Student: What is the target, and where does the binder sit?

Tutor: It is an ABC transporter from Bacillota, possibly just one domain of it. The site spans helices, strands and loops, and mixes hydrophobic side chains with polar and charged ones.

Student: Here is the target sequence: MVLEVKDLSYKYKDGDSYVLKNLNFSFEEGLVYVIKGKSGCGKTTFLSLISGLEKYEEGSIKFLGEELKTINLDYYRSRDIGIVFQSFNLLPGLSAIENIILAMNVSGVKDKDKKSLAIELLESVGLNEEKGDRRVLKLSGGEEQRVAIARSIAYDAKVIIADEPTGNLDKETETEIMAIFKDLAKLGKCVIIVTHSNNVAKMADVVYELKPVKQG

And here is the starting design, a 65-residue minibinder: MTFLEKVLQEAKEKGIITEKVKDELIKALEEQGIEGWTEEDLNEPHPEHEPLVFLMHQIKALVNQ

In silico complex, binder last:
């Protein structure tokens, strides 16, 4: 069990109603999980909670058996998880290689040959060095997402969390991106994708659903 | 100098980021309209700014080591 969510409920600090209520999800290495839900059902809130970007007061989130509240969240965000967002993953004035090296630098990884490692990571997501040398502004949306995935594993994260990672992509490119996530799972990663897409959900190993919370 | 600009300047001084990367990050903060955020603002939930917020948390953590 890499990540375990038990009886998780959440209200915004100044809110009177639950955004999430009584969630129970288990996430293991080697699988692709999809958290499926419509807009407004708390997908981004759930992602923020398991990423340590938002605090919870009700229920439990455990990473490798330890409650998120009790661990070093700075280390968790820098080393244990990688995040792929729908957009705005990369600094557009930098090359793909530069963005990946930045992720290595800010995680505190002290590998001596970061450029060679960045090229190797790009190749693992289907991009070559020539594409890696281009500024992000010169890449297609699908190429940007491949770079974002390479960035998310630049420091050997155990959990890859993706927020609508194919939401701006056509179906052919979406299938290619999902194949990359499945390959990462085969290498032992725990992949968690938050999406409303039925097509993405069909490609997952496990699907959990988020439904709108009914309040008084 | 704003809180986030101070974090980025210290990251540059510690060799975590280059001057080029610092300039690109400041530009990104300005484009999203969050360059003036305090530490308290950064610690609040911000679904529409999460990519940059996540990165700023990573940088701040390493700067504070």
């Amino acid at each position: 069990m890499v990540l375990e969510v038990k009886d998780l409920s959440y209200k915004y600090k100044d809110g009177d109603s639950y955004v999430l209520k009584n969630l129970n999800f288990s996430f293991e290495e080697g699988l692709v999980y999809v958290i499926k839900g419509k807009s407004g059902c708390g997908k981004t809130t759930f992602l923020s909670l398991i990423s340590g970007l938002e605090k919870y007061e009700e229920g439990s989130i455990k990473f490798l058996g330890e409650e998120l509240k009790t661990i070093n969240l700075d280390y968790y965000r820098s080393r244990d998880i990688g995040i792929v967002f729908q957009s705005f993953n990369l600094l557009p004035g930098l090359s793909a290689i530069e963005n990946i090296i930045l992720a290595m630098n800010v995680s505190g990884v002290k590998d001596k040959d970061k450029k060679s490692l960045a090229i190797e990571l790009l190749e693992s997501v289907g991009l070559n060095e020539e594409k890696g040398d281009r500024r992000v502004l010169k890449l297609s949306g699908g190429e940007e997402q491949r770079v974002a995935i390479a960035r998310s594993i630049a420091y050997d994260a155990k959990v890859i969390i993706a927020d609508e990672p194919t939401g701006n992509l056509d179906k052919e490119t979406e299938t290619e991106i999902m194949a990359i996530f499945k390959d990462l799972a085969k290498l032992g990663k725990c992949v968690i994708i938050v999406t409303h897409s039925n097509n993405v959900a069909k490609m997952a190993d496990v699907v959990y659903e988020l439904k709108p919370v009914k309040q008084g | 100098m704003t809180f986030l600009e101070k974090v980025l300047q210290e990251a540059k001084e510690k060799g975590i980021i280059t001057e080029k990367v610092k300039d690109e990050l400041i530009k990104a903060l300005e484009e999203q309209g969050i360059e003036g955020w305090t530490e308290e603002d950064l610690n609040e939930p911000h679904p529409e700014h999460e990519p940059l917020v996540f990165l700023m948390h990573q940088i701040k953590a390493l700067v504070n080591q």

How should I read the effects of editing it?

Tutor: All the structures and outcomes are computed predictions, with no experiment behind them. Each mutant is made from the running best, initially the starting design, and compared with it.

Student: Binder Q58, in helix 4, hydrogen-bonds to the backbone of target R77 and touches V106. What does Q58→W do?

Tutor: Computed binding goes down sharply. The tryptophan keeps both contacts and adds target S78, A103 and Y155. More contact need not mean a better fit, and the ring may be too bulky here.

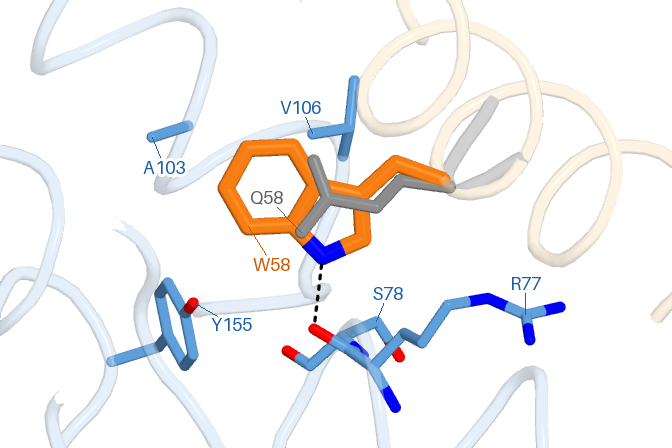
Q58→W is shown with the old side chain gray, the new one orange, and target R77, S78, A103, V106 and Y155 blue. Dashes in these pictures mark polar contacts in a single prediction; a bond that most other predictions lack is treated as absent in the text.

Student: What about Q58→E, which puts an acid in place of that amide beside target R77 and V106?

Tutor: It is predicted to diminish binding. Glutamate still touches target V106 but loses the backbone hydrogen bond, probably because it lacks glutamine's donor group. Binder F54 and H57 also lose contact with target I81 and R77, respectively.

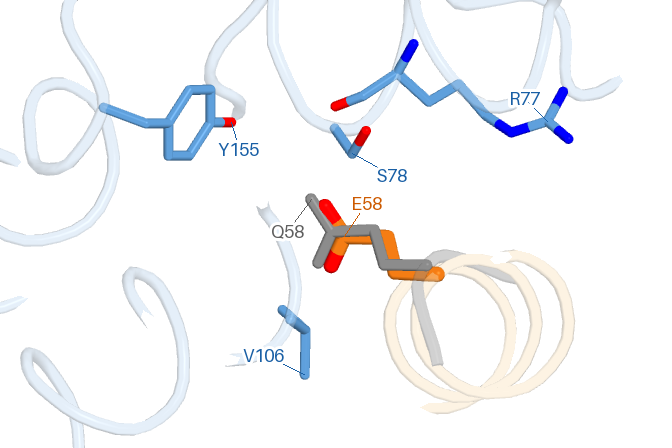
Q58→E is shown with target R77, S78, V106 and Y155.

Student: In helix 2, binder L25 rests against target L91. How does L25→M fare?

Tutor: Computed binding is essentially unchanged, so leucine stays. Methionine also meets target L91, and binder L55 gains contact with target L102. Either hydrophobic side chain seems adequate.

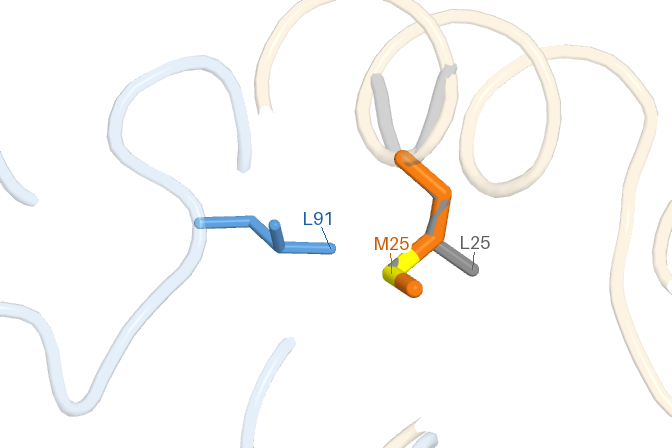
L25→M is shown beside target L91.

Student: Binder A61, in helix 4, touches target D74. What happens with A61→L?

Tutor: Computed binding goes down. Leucine still touches target D74, but target R77 loses its hydrogen bond to binder Q58 and its contact with binder H57, while target I81 parts from binder F54. The larger side chain may nudge the helix out of position.

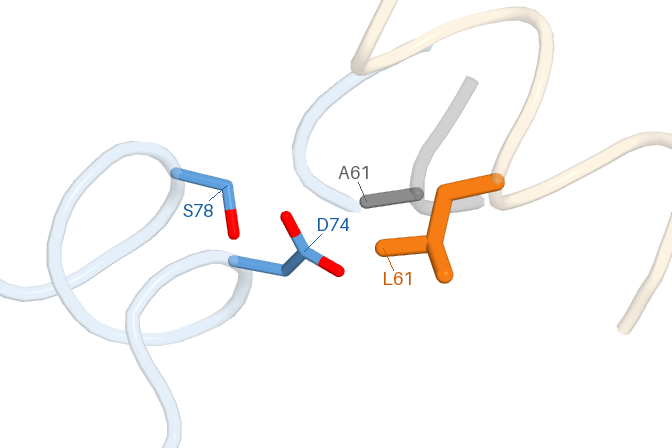
A61→L is shown with target D74 and S78.

Student: Suppose the glutamine by target R77 and V106 becomes tyrosine, Q58→Y?

Tutor: That is predicted to diminish binding greatly. Tyrosine keeps the backbone hydrogen bond, adds one to target Y155, and lies against R77, S78 and V106. Binder L55 also reaches target L102. The contacts alone don't explain the drop, though bulk is again a plausible cause.

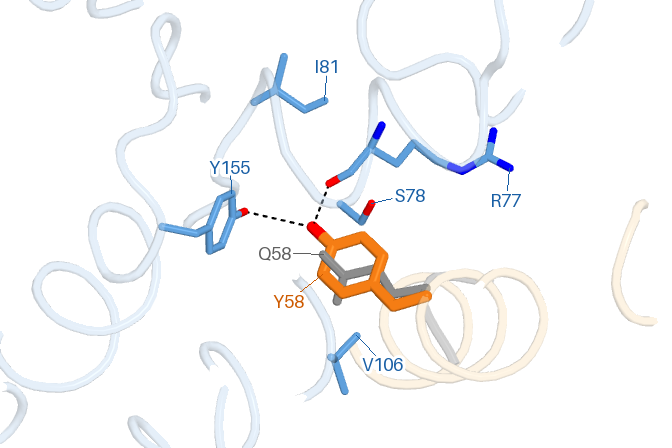
Q58→Y is shown among target R77, S78, I81, V106 and Y155.

Student: Binder F54, in helix 4, nestles among target L53, R77, I81 and I83. What comes of F54→W?

Tutor: Computed binding holds about level, and the edit is not kept. Tryptophan retains those neighbours and adds target S51 and F85, while binder H57 loses target R77. This largely hydrophobic patch appears to accept a bigger ring without rewarding it.

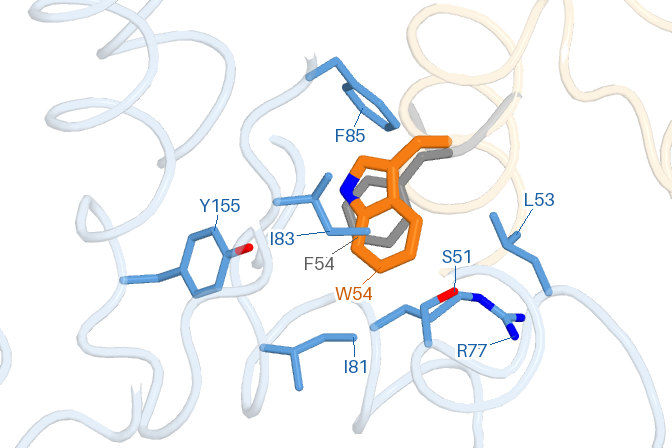
F54→W is shown with target S51, L53, R77, I81, I83 and F85.

Student: And F54→L, a smaller side chain for that same patch?

Tutor: There is little change in computed binding, so phenylalanine stays. Leucine touches target L53, R77, I83 and F85, though not I81, and binder E24 loses its hydrogen bond to the backbone of target G93. Apparently the patch does not require an aromatic ring.

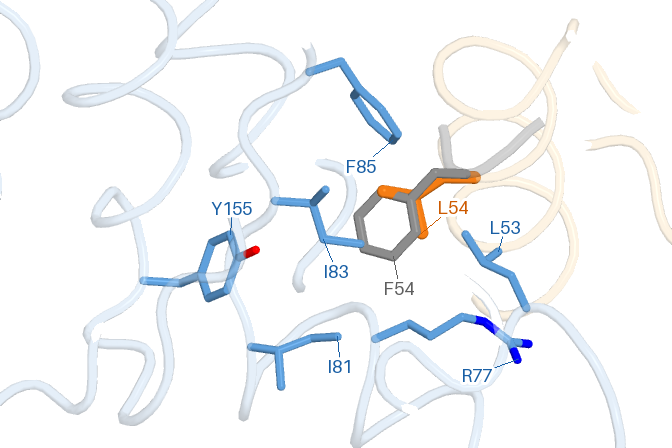
F54→L is shown with target L53, R77, I81, I83 and F85.

Student: Binder E50, in helix 4, hydrogen-bonds to target S48, touches F85 and lies near the like charge of D163. What does E50→D do?

Tutor: It leaves computed binding about the same and is not carried forward. The shorter aspartate keeps the contacts with target S48 and F85 and is no longer close to D163. Easing that repulsion seems to achieve little by itself.

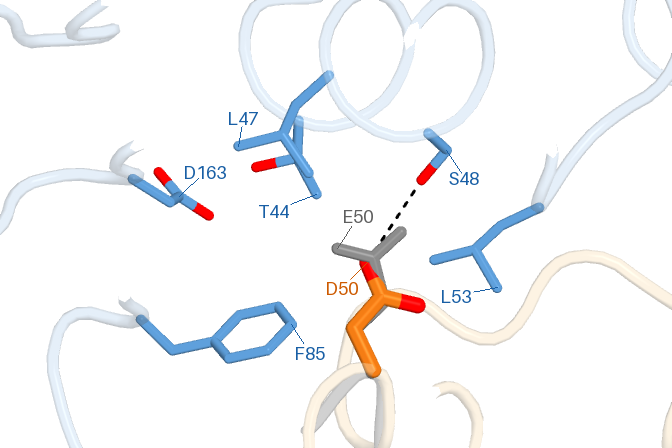
E50→D is shown with target S48, L53, F85 and D163.

Student: Next door, binder P51 sits against target F85 and F88. How about P51→V?

Tutor: For this mutant, computed binding goes down. Valine meets both rings and target N89, but binder E50 loses its hydrogen bond to target S48. Proline's constrained backbone may help position this part of helix 4.

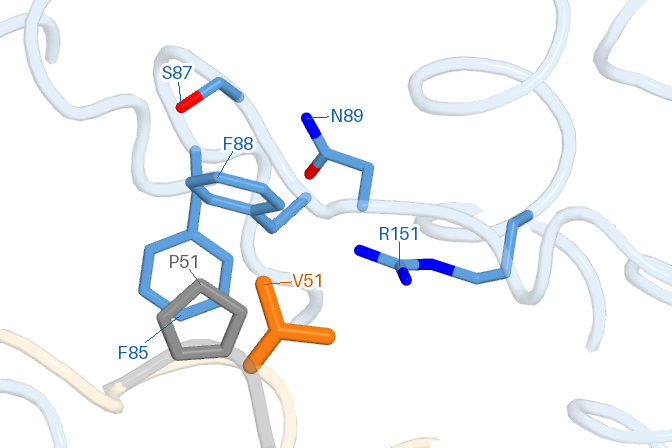
P51→V is shown with target F85, S87, F88 and N89.

Student: What if Q58→F replaces the glutamine that bonds to target R77 and touches V106?

Tutor: Computed binding goes down steeply. Phenylalanine contacts target R77, S78 and V106 without the hydrogen bond. Tryptophan and tyrosine keep that bond and also fare very poorly, so ring bulk is the likelier shared problem. Glutamate's milder drop suggests that polar chemistry matters even when the size fits.

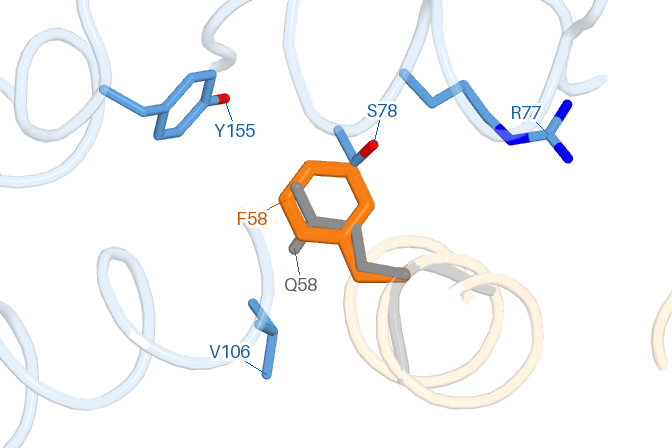
Q58→F is shown with target R77, S78, V106 and Y155.

Student: Binder P45 lies in a loop and touches target E54. What follows from P45→Y?

Tutor: It is predicted to boost binding, and this mutant becomes the running best. Tyrosine lies against target Y12, S48 and E54 and hydrogen-bonds to T45 and S48. Binder Q58 also gains a hydrogen bond to target Y155. The ring probably covers surface beyond proline's reach while bringing a hydroxyl to polar partners.

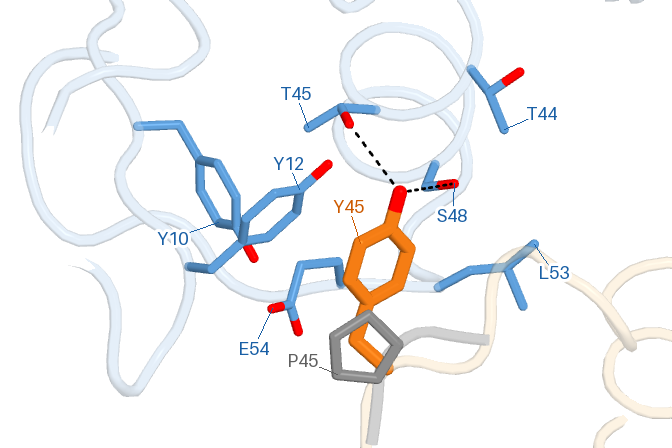
P45→Y is shown with target Y12, T45, S48 and E54.

Student: With Y45 in place, binder L55 in helix 4 touches target V106. What does L55→F do?

Tutor: Computed binding goes down, so leucine stays. Phenylalanine keeps target V106 and adds L102, which leaves the loss unexplained. Perhaps the rigid ring fits less comfortably against that target helix.

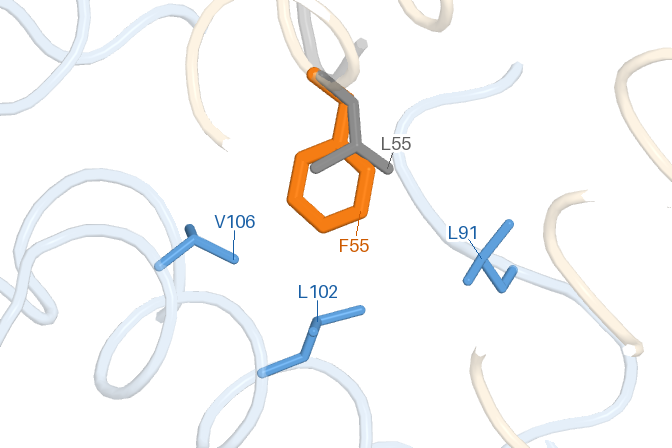
L55→F is shown with target L91, L102 and V106.

Student: How does F54→S turn out, in the patch formed by target L53, R77, I81 and I83?

Tutor: The edit is predicted to diminish binding. Serine only grazes target L53 and R77. Binder P51 gains target N89, but binder I16 loses its contacts with target N105 and V106, and binder E50 its bond to target S48. Since leucine and tryptophan are tolerated, the patch probably needs a sizeable hydrophobic side chain.

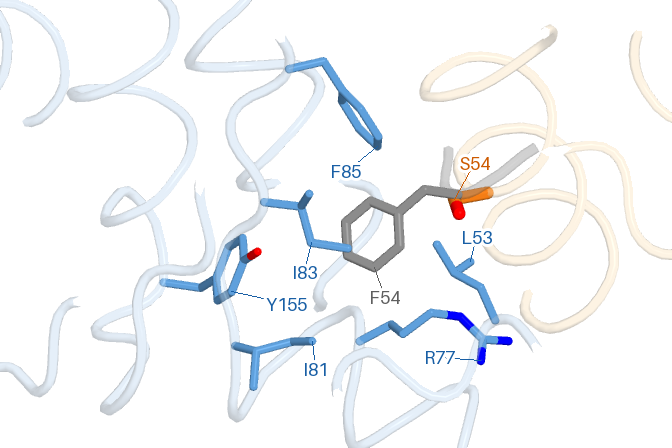
F54→S is shown with target L53, R77, I81 and I83.

Student: Binder I17, in a loop, just brushes target L102. What about I17→F?

Tutor: Computed binding hardly moves, and the running best stands. Phenylalanine makes fuller contact with target L102, and binder I16 settles against target N105, but binder L62 loses target G108. The gains and the loss may cancel.

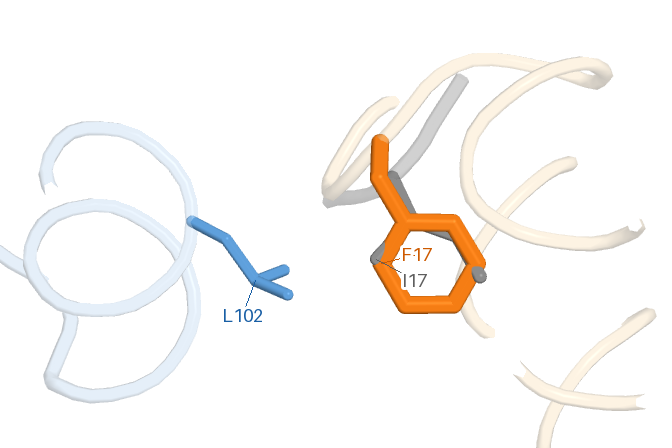
I17→F is shown beside target L102.

Student: In the running best, binder E50 hydrogen-bonds to target S48, touches L53 and F85, and sits near D163. What happens with E50→L?

Tutor: Computed binding goes up, and the edit is kept. Leucine stays against target L53 and F85, giving up both the hydrogen bond and the charge repulsion. Aspartate also avoids that repulsion, with no gain in the starting design, so the benefit likely comes from placing an uncharged, oily side chain against hydrophobic neighbours.

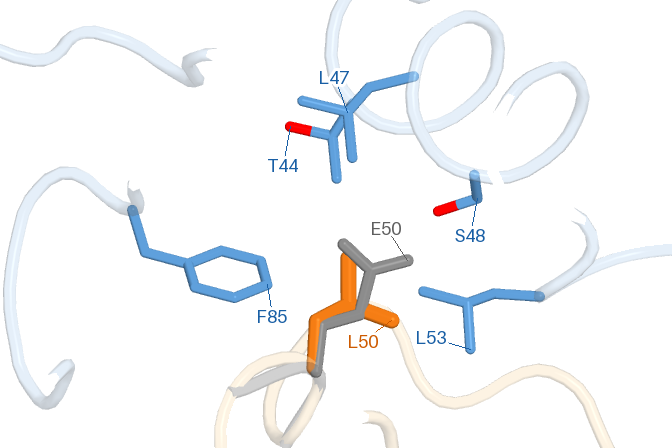
E50→L is shown with target T44, L47, S48, L53 and F85.

Student: Which design is best overall?

Tutor: The one carrying P45→Y and E50→L. Together they are predicted to boost binding greatly over the start, and the interface is modelled with confidence. Its sequence is: MTFLEKVLQEAKEKGIITEKVKDELIKALEEQGIEGWTEEDLNEYHPEHLPLVFLMHQIKALVNQ

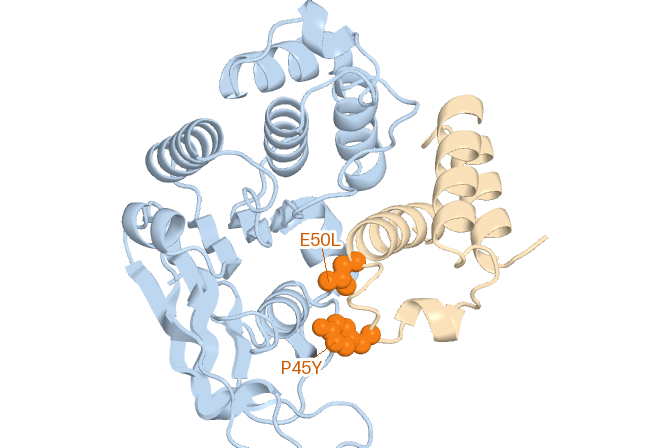
The whole complex is shown with the target pale blue, the binder pale orange, and binder Y45 and L50 as orange spheres.

Student: So what does this target want from a binder?

Tutor: The predictions favor tyrosine at binder position 45, which in the final design hydrogen-bonds to target T45 and touches S48 and E54, and leucine at 50, against target L53 and F85. Further along helix 4, they favor proline at 51, against target F85 and F88, and a substantial hydrophobic residue at 54, where phenylalanine, leucine and tryptophan fare alike. At 58 they favor glutamine, whose slim amide bonds to target Y155 and the backbone of R77.

Binder I16, L55, I59 and L62 gather around target V106. In helix 2, binder V21 and L25 cover target leucines, binder K20 forms a salt bridge with target E98, and binder E24 bonds to the backbone of target G93. Most of these supporting positions are never edited, so their preferences remain open.

The predictions argue against aromatic rings at binder position 58 above all, and also against glutamate there, valine at 51, serine at 54, phenylalanine at 55 and leucine at 61. They favor matching each side chain to the local space and polarity over simply adding contacts.